# Reading a nanobody interface on the Gcv operon activator

The surface covered by this nanobody (VHH) was a patch of helices, a short connecting loop and neighbouring strands on the Gcv operon activator of Raoultella terrigena. The target sequence may represent only one domain of that protein.

Target sequence: MKKTEQSAEREGWAESGLANDPPLRAVRAFEAIARLGSITLAAQELAISPSAVSHQLKVLEGYLQIPLTERQGRRLTLSLQGREYYRSIRAGV

Starting nanobody: QVQLVESGGGLVQAGGSLRLSCAVSGRTSSVNIVGWFRQAPGKEREFVAGINLDTGTTYVADSAKGRFTISRDNAKNSVYLQMDSLKPEDTALYYCAAIRRGRISTADDPEYYDYWGQGTQVTVSS

Predicted structure:
């Protein structure tokens, strides 16, 4: 039974909110992709390669266990879950 | 349902300057990225510069860095390419193009661009 004993660990991070948060670097990459509509522009803003941006997107998808993007042929768009997640990180929650 | 019209092309001597304009009309809110491409005879279409219309974020191809500047005037639904220090190898047909909102694109890949203008010729003489 870990819940009450684990509350101290969760409260210890409460000022940072990092205990249950997704990887910050991956969240930043996804936010930039969604806001700018472009892996190329996101890569430039974050000062990393386009492949590193794509890698961070996959890292976030793996962490959340949901698809954030979807393909129709060569077209890439946000998935429904991706749009919902983007709204949540813009709102600060 | 978006139309793009380029203007400002012409003949200029090497070292000179030109300013290209791209007027965007129709459902202008349906696009969020405008890019400039160029095509010289016998060559494939080449990315020059792009801009995100919401944020003003720009991306300029290496061949144009330091010489070309892309900008926007959202009130006029227009995007500009200021071309300075022009060289004969800049001679090409210049196109503006736009990407629909909701895409996750690679801004330098013409296959992501949904709407294209007819082009304006730039000729740089020595």

Residues are numbered sequentially along each chain, without an antibody numbering scheme. At the start, the binder's CDR2 lay against the target's helical residues L36, T40, L41 and Q44, while CDR3 reached from loop residue G37 across to the strands around L76.

All structures and binding outcomes here were computed, and none was measured. In each round, a script made one or two changes to the parent sequence, meaning the best design up to that point.

## Round 1: T57I

T57I replaced a CDR2 threonine that rested against target L36. The variant's predicted grip on the target was far looser than before. No reliable pose emerged, so its contacts could not be read. Isoleucine might seem a natural partner for leucine, but the site may have lacked room for it or favored a hydroxyl group.

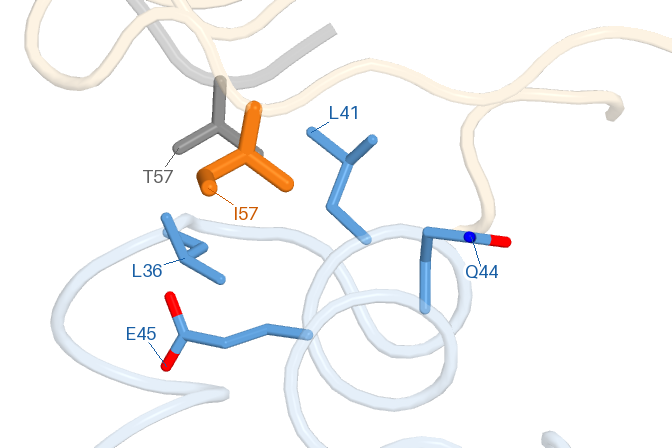
T57I near target L36, L41, Q44 and E45, with the old side chain gray, the new one orange and target residues blue. Dashes in these pictures mark polar contacts in a single prediction; only those that persist from model to model count as bonds in the text.

## Round 2: Y59R

Binder Y59, also in CDR2, lay across target T40, L41 and Q44 and was changed to arginine. The variant was predicted to engage the target less strongly than the parent sequence did. Its placement was uncertain. A flexible, charged side chain was probably a poor substitute for a broad ring covering three residues.

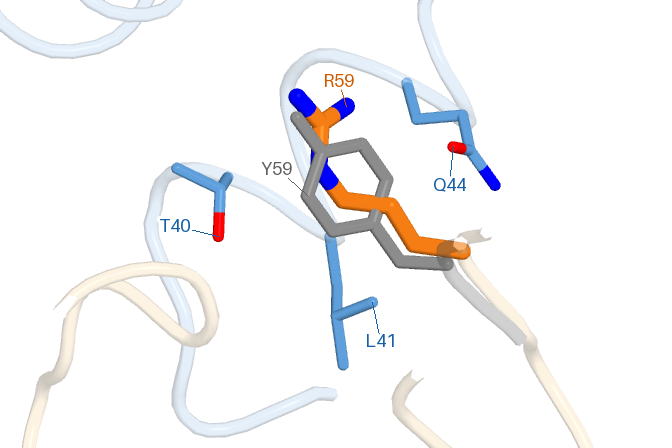
Y59R beside target T40, L41 and Q44.

## Round 3: A107G

A107G removed the methyl group from a CDR3 residue whose backbone hydrogen-bonded to target T40. The predicted affinity trailed that of the parent sequence by a wide margin, and no dependable pose was found. Glycine can make the same backbone bond, but its flexibility may have left the loop less well organized.

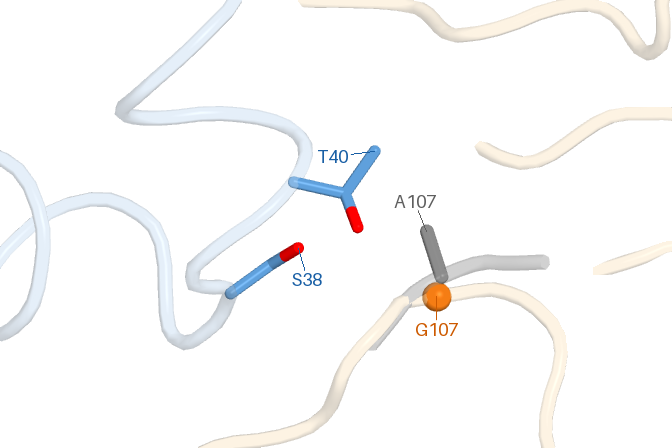
A107G beside target S38 and T40.

## Round 4: Y59N

Y59N put a small polar amide in place of the ring covering target T40, L41 and Q44. Predicted affinity was severely compromised. The model could not settle the binder on the target, and asparagine was probably too short and polar to cover the same patch.

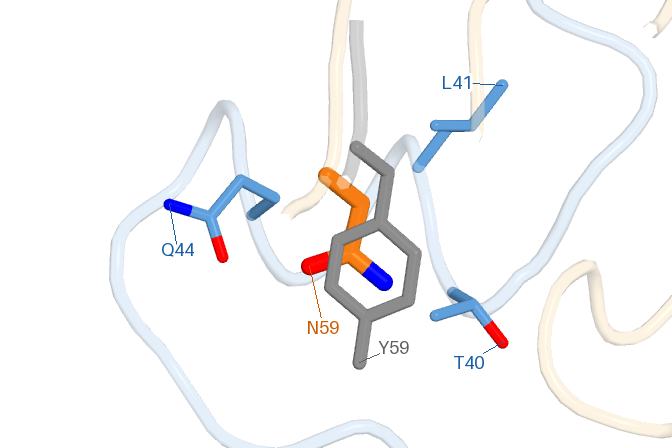
Y59N beside target T40, L41 and Q44.

## Round 5: A107R

A107R introduced a long, positive side chain where the binder's backbone bonded to target T40. The modelled grip was much looser than before, again without a trustworthy pose. Arginine's length or charge may have been hard to accommodate so close to the target helix.

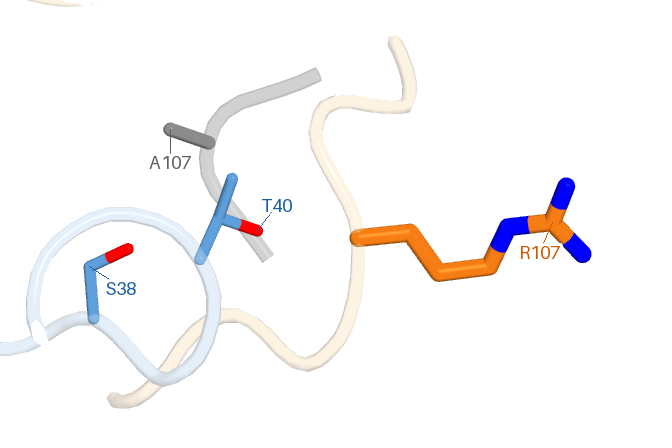
A107R, laid onto the earlier design's pose, beside target S38 and T40.

## Round 6: T106Y

In CDR3, T106 only grazed target S38 and T40 before it was changed to tyrosine. The variant was predicted to engage the target far more strongly, and it became the parent sequence.

The new ring settled against target I39. Nearby, the backbone of binder A107 gained a hydrogen bond to target S38, and binder D108 began both to touch and to hydrogen-bond with T40. The tyrosine probably covered hydrophobic surface while seating its neighbours more closely.

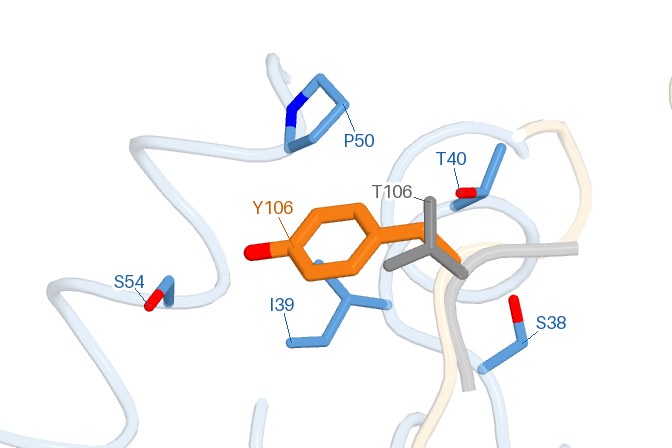
T106Y among target S38, I39, T40, P50 and S54.

## Round 7: T57S

T57S trimmed a methyl group from the threonine against target L36. The computed affinity roughly equalled that of the parent sequence, which was retained. Serine only brushed L36 and L41, so the closer contact seemed dispensable. Together with T57I, tested on an earlier parent, this suggested a preference for a small hydroxyl-bearing residue.

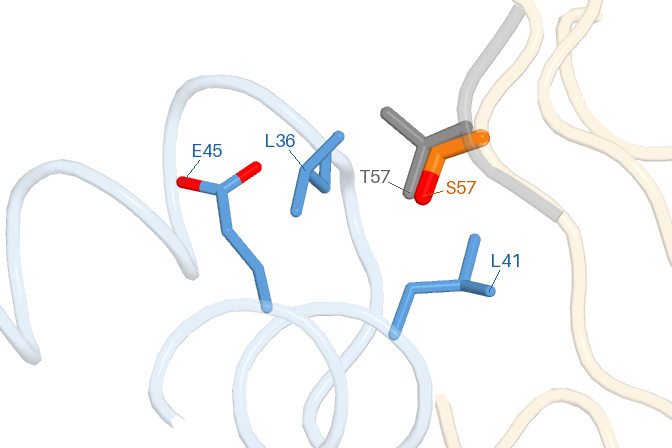
T57S near target L36, L41 and E45.

## Round 8: Y59L and A107E

Y59L and A107E were made together. In this parent, binder Y59 contacted target T40 and Q44, while A107 touched L41 and made backbone hydrogen bonds to S38 and T40. Predicted affinity was compromised.

Leucine reached only T40, and the glutamate residue kept the L41 contact and T40 bond but lost the S38 bond. Binder T57 also slipped off L36, and D108 no longer nestled against T40. The interface had thinned in several places, and neither change could be blamed alone.

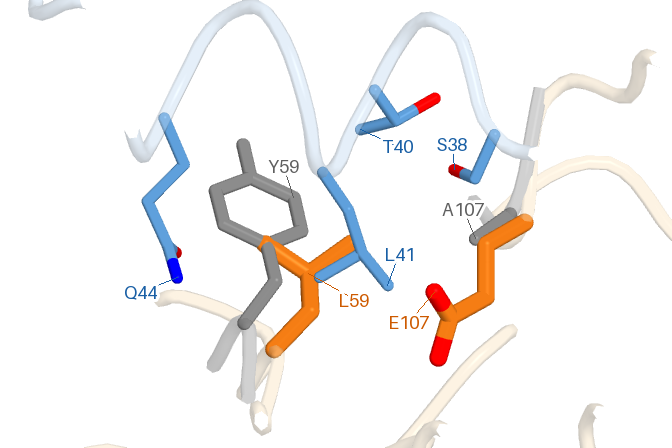
A107E and Y59L with target S38, T40, L41 and Q44.

## Round 9: T58S

T58S shortened a CDR2 residue that, in this parent, only skimmed target L41 and Q44. The predicted grip was tighter than before, and the change was carried forward alongside T106Y. Serine skimmed the same two residues, so the contacts did not explain the gain.

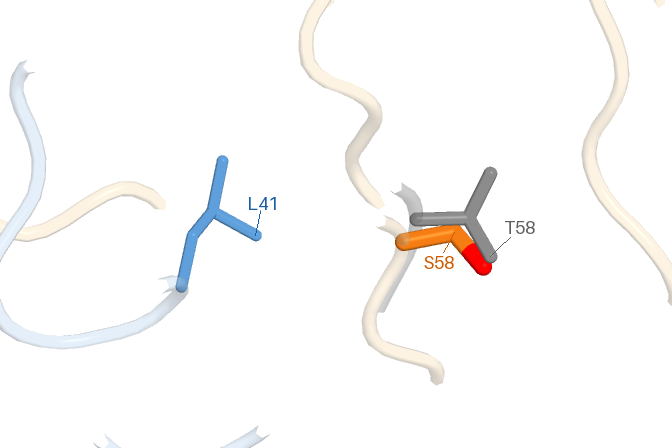
T58S near target L41.

## Round 10: I33E

The binder's own I33, in CDR1, leaned on target L41 and was changed to glutamate. The variant was predicted to engage the target much less strongly than the parent sequence did.

Glutamate made only glancing contact with target L36, G37, S38 and L41. Binder N52 lost its close fit against L36, and A107 lost its S38 bond and L41 contact, although it gained contact with T40. A charge beside two leucines, with no salt-bridge partner, was probably costly and may have displaced the adjacent loops.

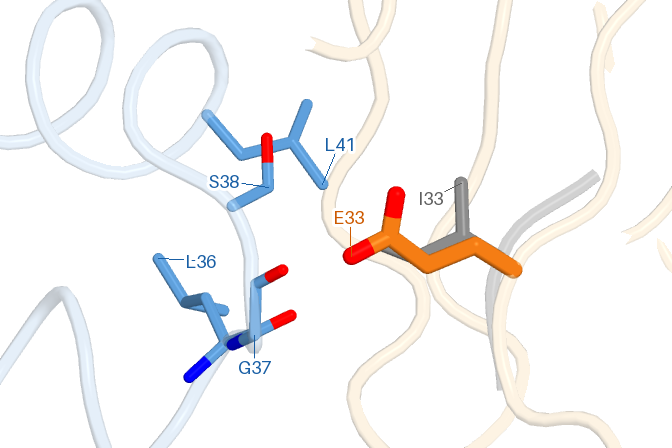
Binder change I33E beside target L36, G37, S38 and L41.

## Round 11: A107I and P110K

A107I and P110K both fell in CDR3. Binder A107 touched target L41 and bonded through its backbone to S38 and T40, whereas P110 had no consistent target contact. The predicted affinity of the pair exceeded that of the parent sequence, and both changes were kept.

Isoleucine preserved both bonds and lay against T40 as well as L41, while K110 remained out of steady contact. The backbone of binder S58 gained a hydrogen bond to Q44, although binder I33 and N52 lost their snug contacts with L41 and L36, respectively. A branched hydrophobic side chain plausibly suited this spot better than glycine or a charged one, but its contribution was not separated from that of P110K.

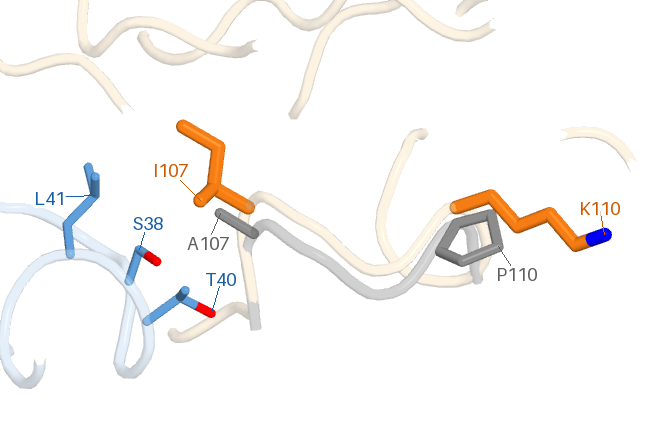
A107I and P110K with target S38, T40 and L41.

## Round 12: Y112K

Y112K replaced a CDR3 tyrosine at the fringe of target R75. Predicted affinity declined. Lysine came only loosely near R74 and R75, while binder T57 lost contact with L36, I104 lost contact with T69, and S105 lost one hydrogen bond to the G37 backbone. Positive charge near two arginines may have been unfavorable, or the ring may have helped support CDR3.

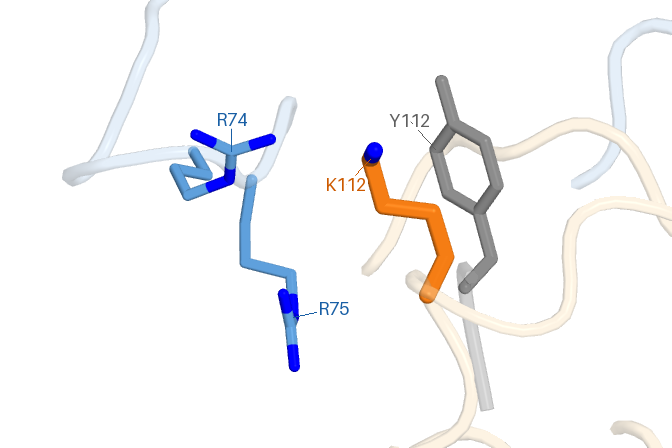
Y112K near target R74 and R75.

## Round 13: I104G

Binder I104 sat in a cluster formed by target I33, I39, T69, L76, T77 and L78, and shared a backbone hydrogen bond with L76. I104G removed its side chain. The modelled grip was far looser than before, and no credible pose remained. The likely cause was the emptying of a largely hydrophobic pocket, compounded by extra loop flexibility.

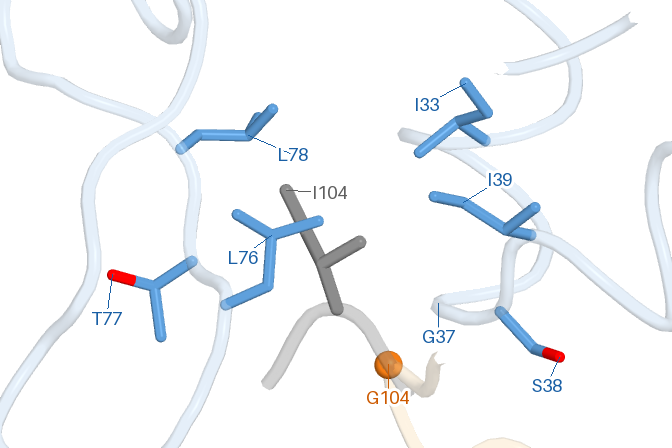
I104G among target I33, G37, S38, I39, L76, T77 and L78.

## Round 14: Y106F and Y112R

Y106F removed the hydroxyl from the ring against target I39, and Y112R replaced the tyrosine that grazed R75. The variant was predicted to engage the target far less strongly than the parent sequence did.

Phenylalanine still met I39. Arginine hydrogen-bonded to the backbone of target R74 but came close to the like charge of R71. Binder S105 gained a backbone bond to S38, while D108 lost its close fit against T40. Repulsion would agree with the Y112K result, though the missing hydroxyl could also have mattered.

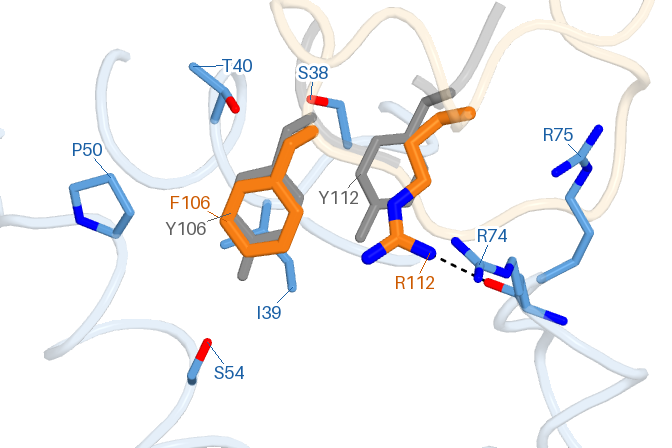
Y106F and Y112R with target S38, I39, T40, P50, S54, R74 and R75.

## Round 15: D114E

D114E lengthened a CDR3 aspartate that formed a salt bridge with target R75. The computed affinity about matched that of the parent sequence, so the change was not adopted. Glutamate held no lasting target contact. The bridge therefore appeared to contribute little, as is common for exposed charge pairs competing with water.

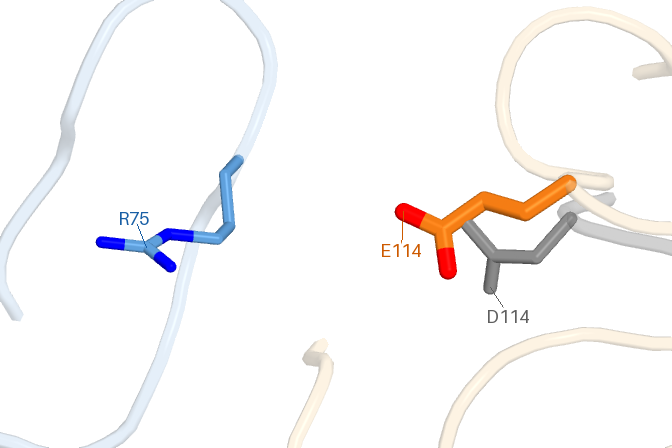
D114E near target R75.

## Round 16: E111S and Y112F

E111S altered a CDR3 residue whose backbone hydrogen-bonded to target R75, and Y112F altered its neighbour, which lightly touched the same arginine. Predicted affinity was essentially unaltered, and the parent sequence stayed in place.

Serine kept the backbone bond and phenylalanine kept the light contact. The result suggested that neither the acid at 111 nor the hydroxyl at 112 was essential, although opposing effects could have cancelled.

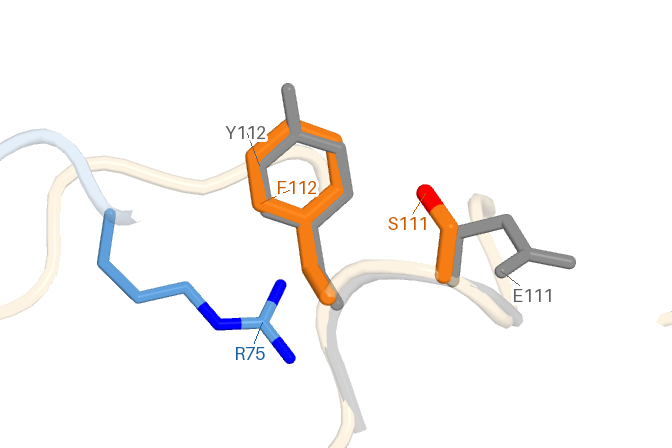
E111S and Y112F near target R75.

## Round 17: Y59R and S105H

Y59R was combined with S105H. Binder Y59 covered target T40, L41 and Q44, while S105, in CDR3, made backbone-to-backbone hydrogen bonds with G37 and I39 and a further bond to the G37 backbone. The predicted grip was much looser than before.

Arginine touched T40 and Q44 and hydrogen-bonded to Q44, but left L41. Histidine retained the serine's bonds and pressed against G37 and S38. Meanwhile, binder I104 lost contact with T69, I107 lost its S38 bond, and D108 lost its close fit against T40. Histidine may have crowded the loop, but Y59R alone had already lowered predicted affinity in an earlier parent, so the cost of S105H remained uncertain.

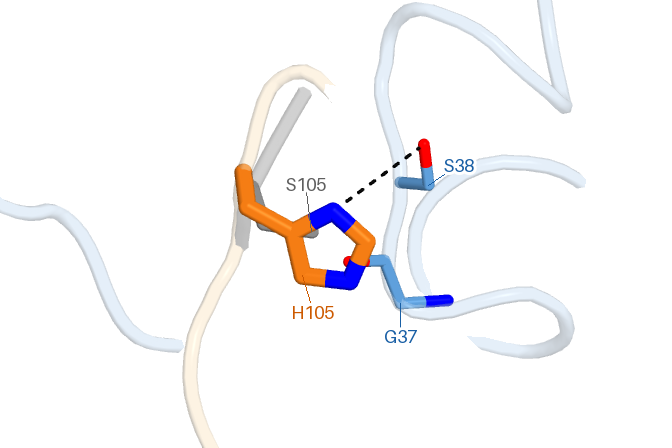
S105H beside target G37 and S38.

## Round 18: S58K

S58K placed a long, positive side chain on the CDR2 residue whose backbone bonded to target Q44. The variant was predicted to engage the target less strongly than the parent sequence did. The bond survived, but the binder shifted its pose. With serine favored over both threonine and lysine, this position seemed to suit a small residue, though no side-chain contact showed why.

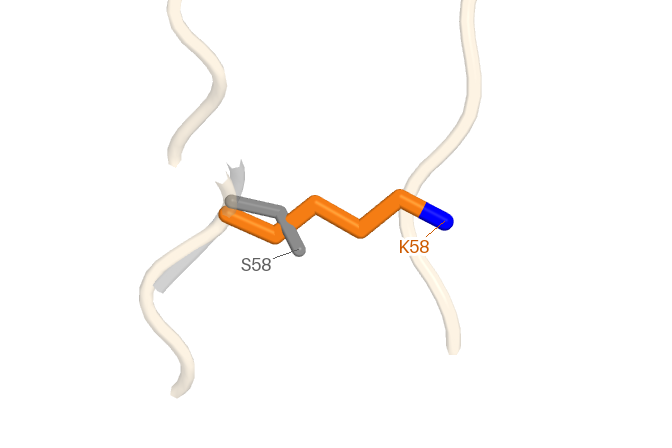
S58K, with no target residue close enough to be drawn.

## Round 19: G102D and D108L

G102D and D108L both altered CDR3. Binder G102 lay at the margin of target L76, T77 and L78, while D108 touched and hydrogen-bonded to T40. The predicted affinity of the pair trailed that of the parent sequence.

D102 stayed marginal, and L108 lost the hydrogen bond and merely brushed T40. Binder I107 also lost its S38 bond. New contacts appeared between binder S105 and target S38, Y106 and P50, and E111 and R74, the last a salt bridge. The lost bonds may have outweighed these gains, or replacing glycine may have strained the loop.

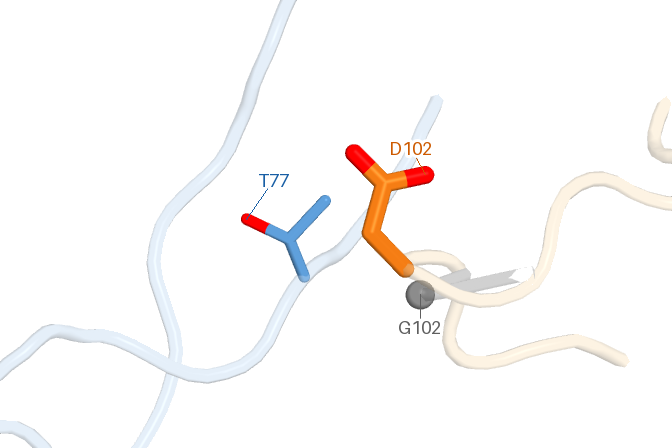
G102D near target T77.

## The resulting design

The best design came from round 11 and carried T58S, T106Y, A107I and P110K. Its predicted binding was far better than that of the starting nanobody, and its interface was modelled with confidence.

Final nanobody: QVQLVESGGGLVQAGGSLRLSCAVSGRTSSVNIVGWFRQAPGKEREFVAGINLDTGTSYVADSAKGRFTISRDNAKNSVYLQMDSLKPEDTALYYCAAIRRGRISYIDDKEYYDYWGQGTQVTVSS

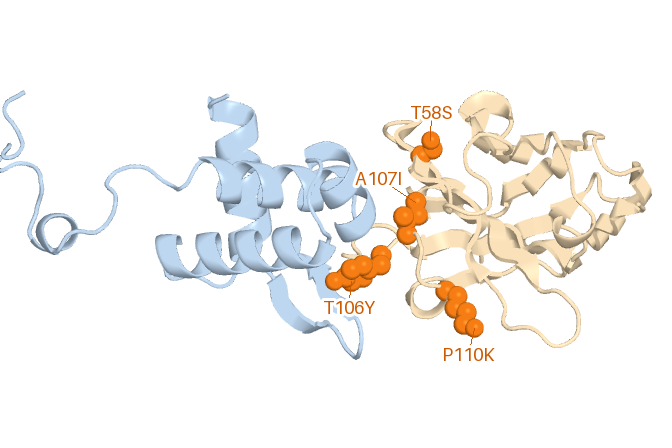
The whole final complex, with the target pale blue, the binder pale orange and side chains that differ from the start shown as orange spheres.

## What this target wants from a binder

The predictions favored an interface centred on binder positions 104 to 108. Isoleucine at 104 filled the hydrophobic pocket around target I33, I39, L76 and L78, serine at 105 bonded to the G37 and I39 backbone, and tyrosine at 106 covered I39. Isoleucine at 107 lay against T40 and L41, and aspartate at 108 hydrogen-bonded to T40. The side-chain preferences at 105 and 108, and the benefit of isoleucine at 107, rested on paired changes and were less certain.

Along the target's helical face, the predictions favored tyrosine at binder position 59, a small hydroxyl-bearing residue at 57, serine at 58 and isoleucine over glutamate at 33. Near the target's arginines, they favored an aromatic residue at 112, while the acid at 111 and the salt bridge from 114 appeared dispensable.

The changes to avoid, according to these predictions, were glycine at 104 or 107, isoleucine at 57, lysine at 58, loss of the ring at 59, charged side chains at 33 or 107 beside target L41, and positive charge at 112.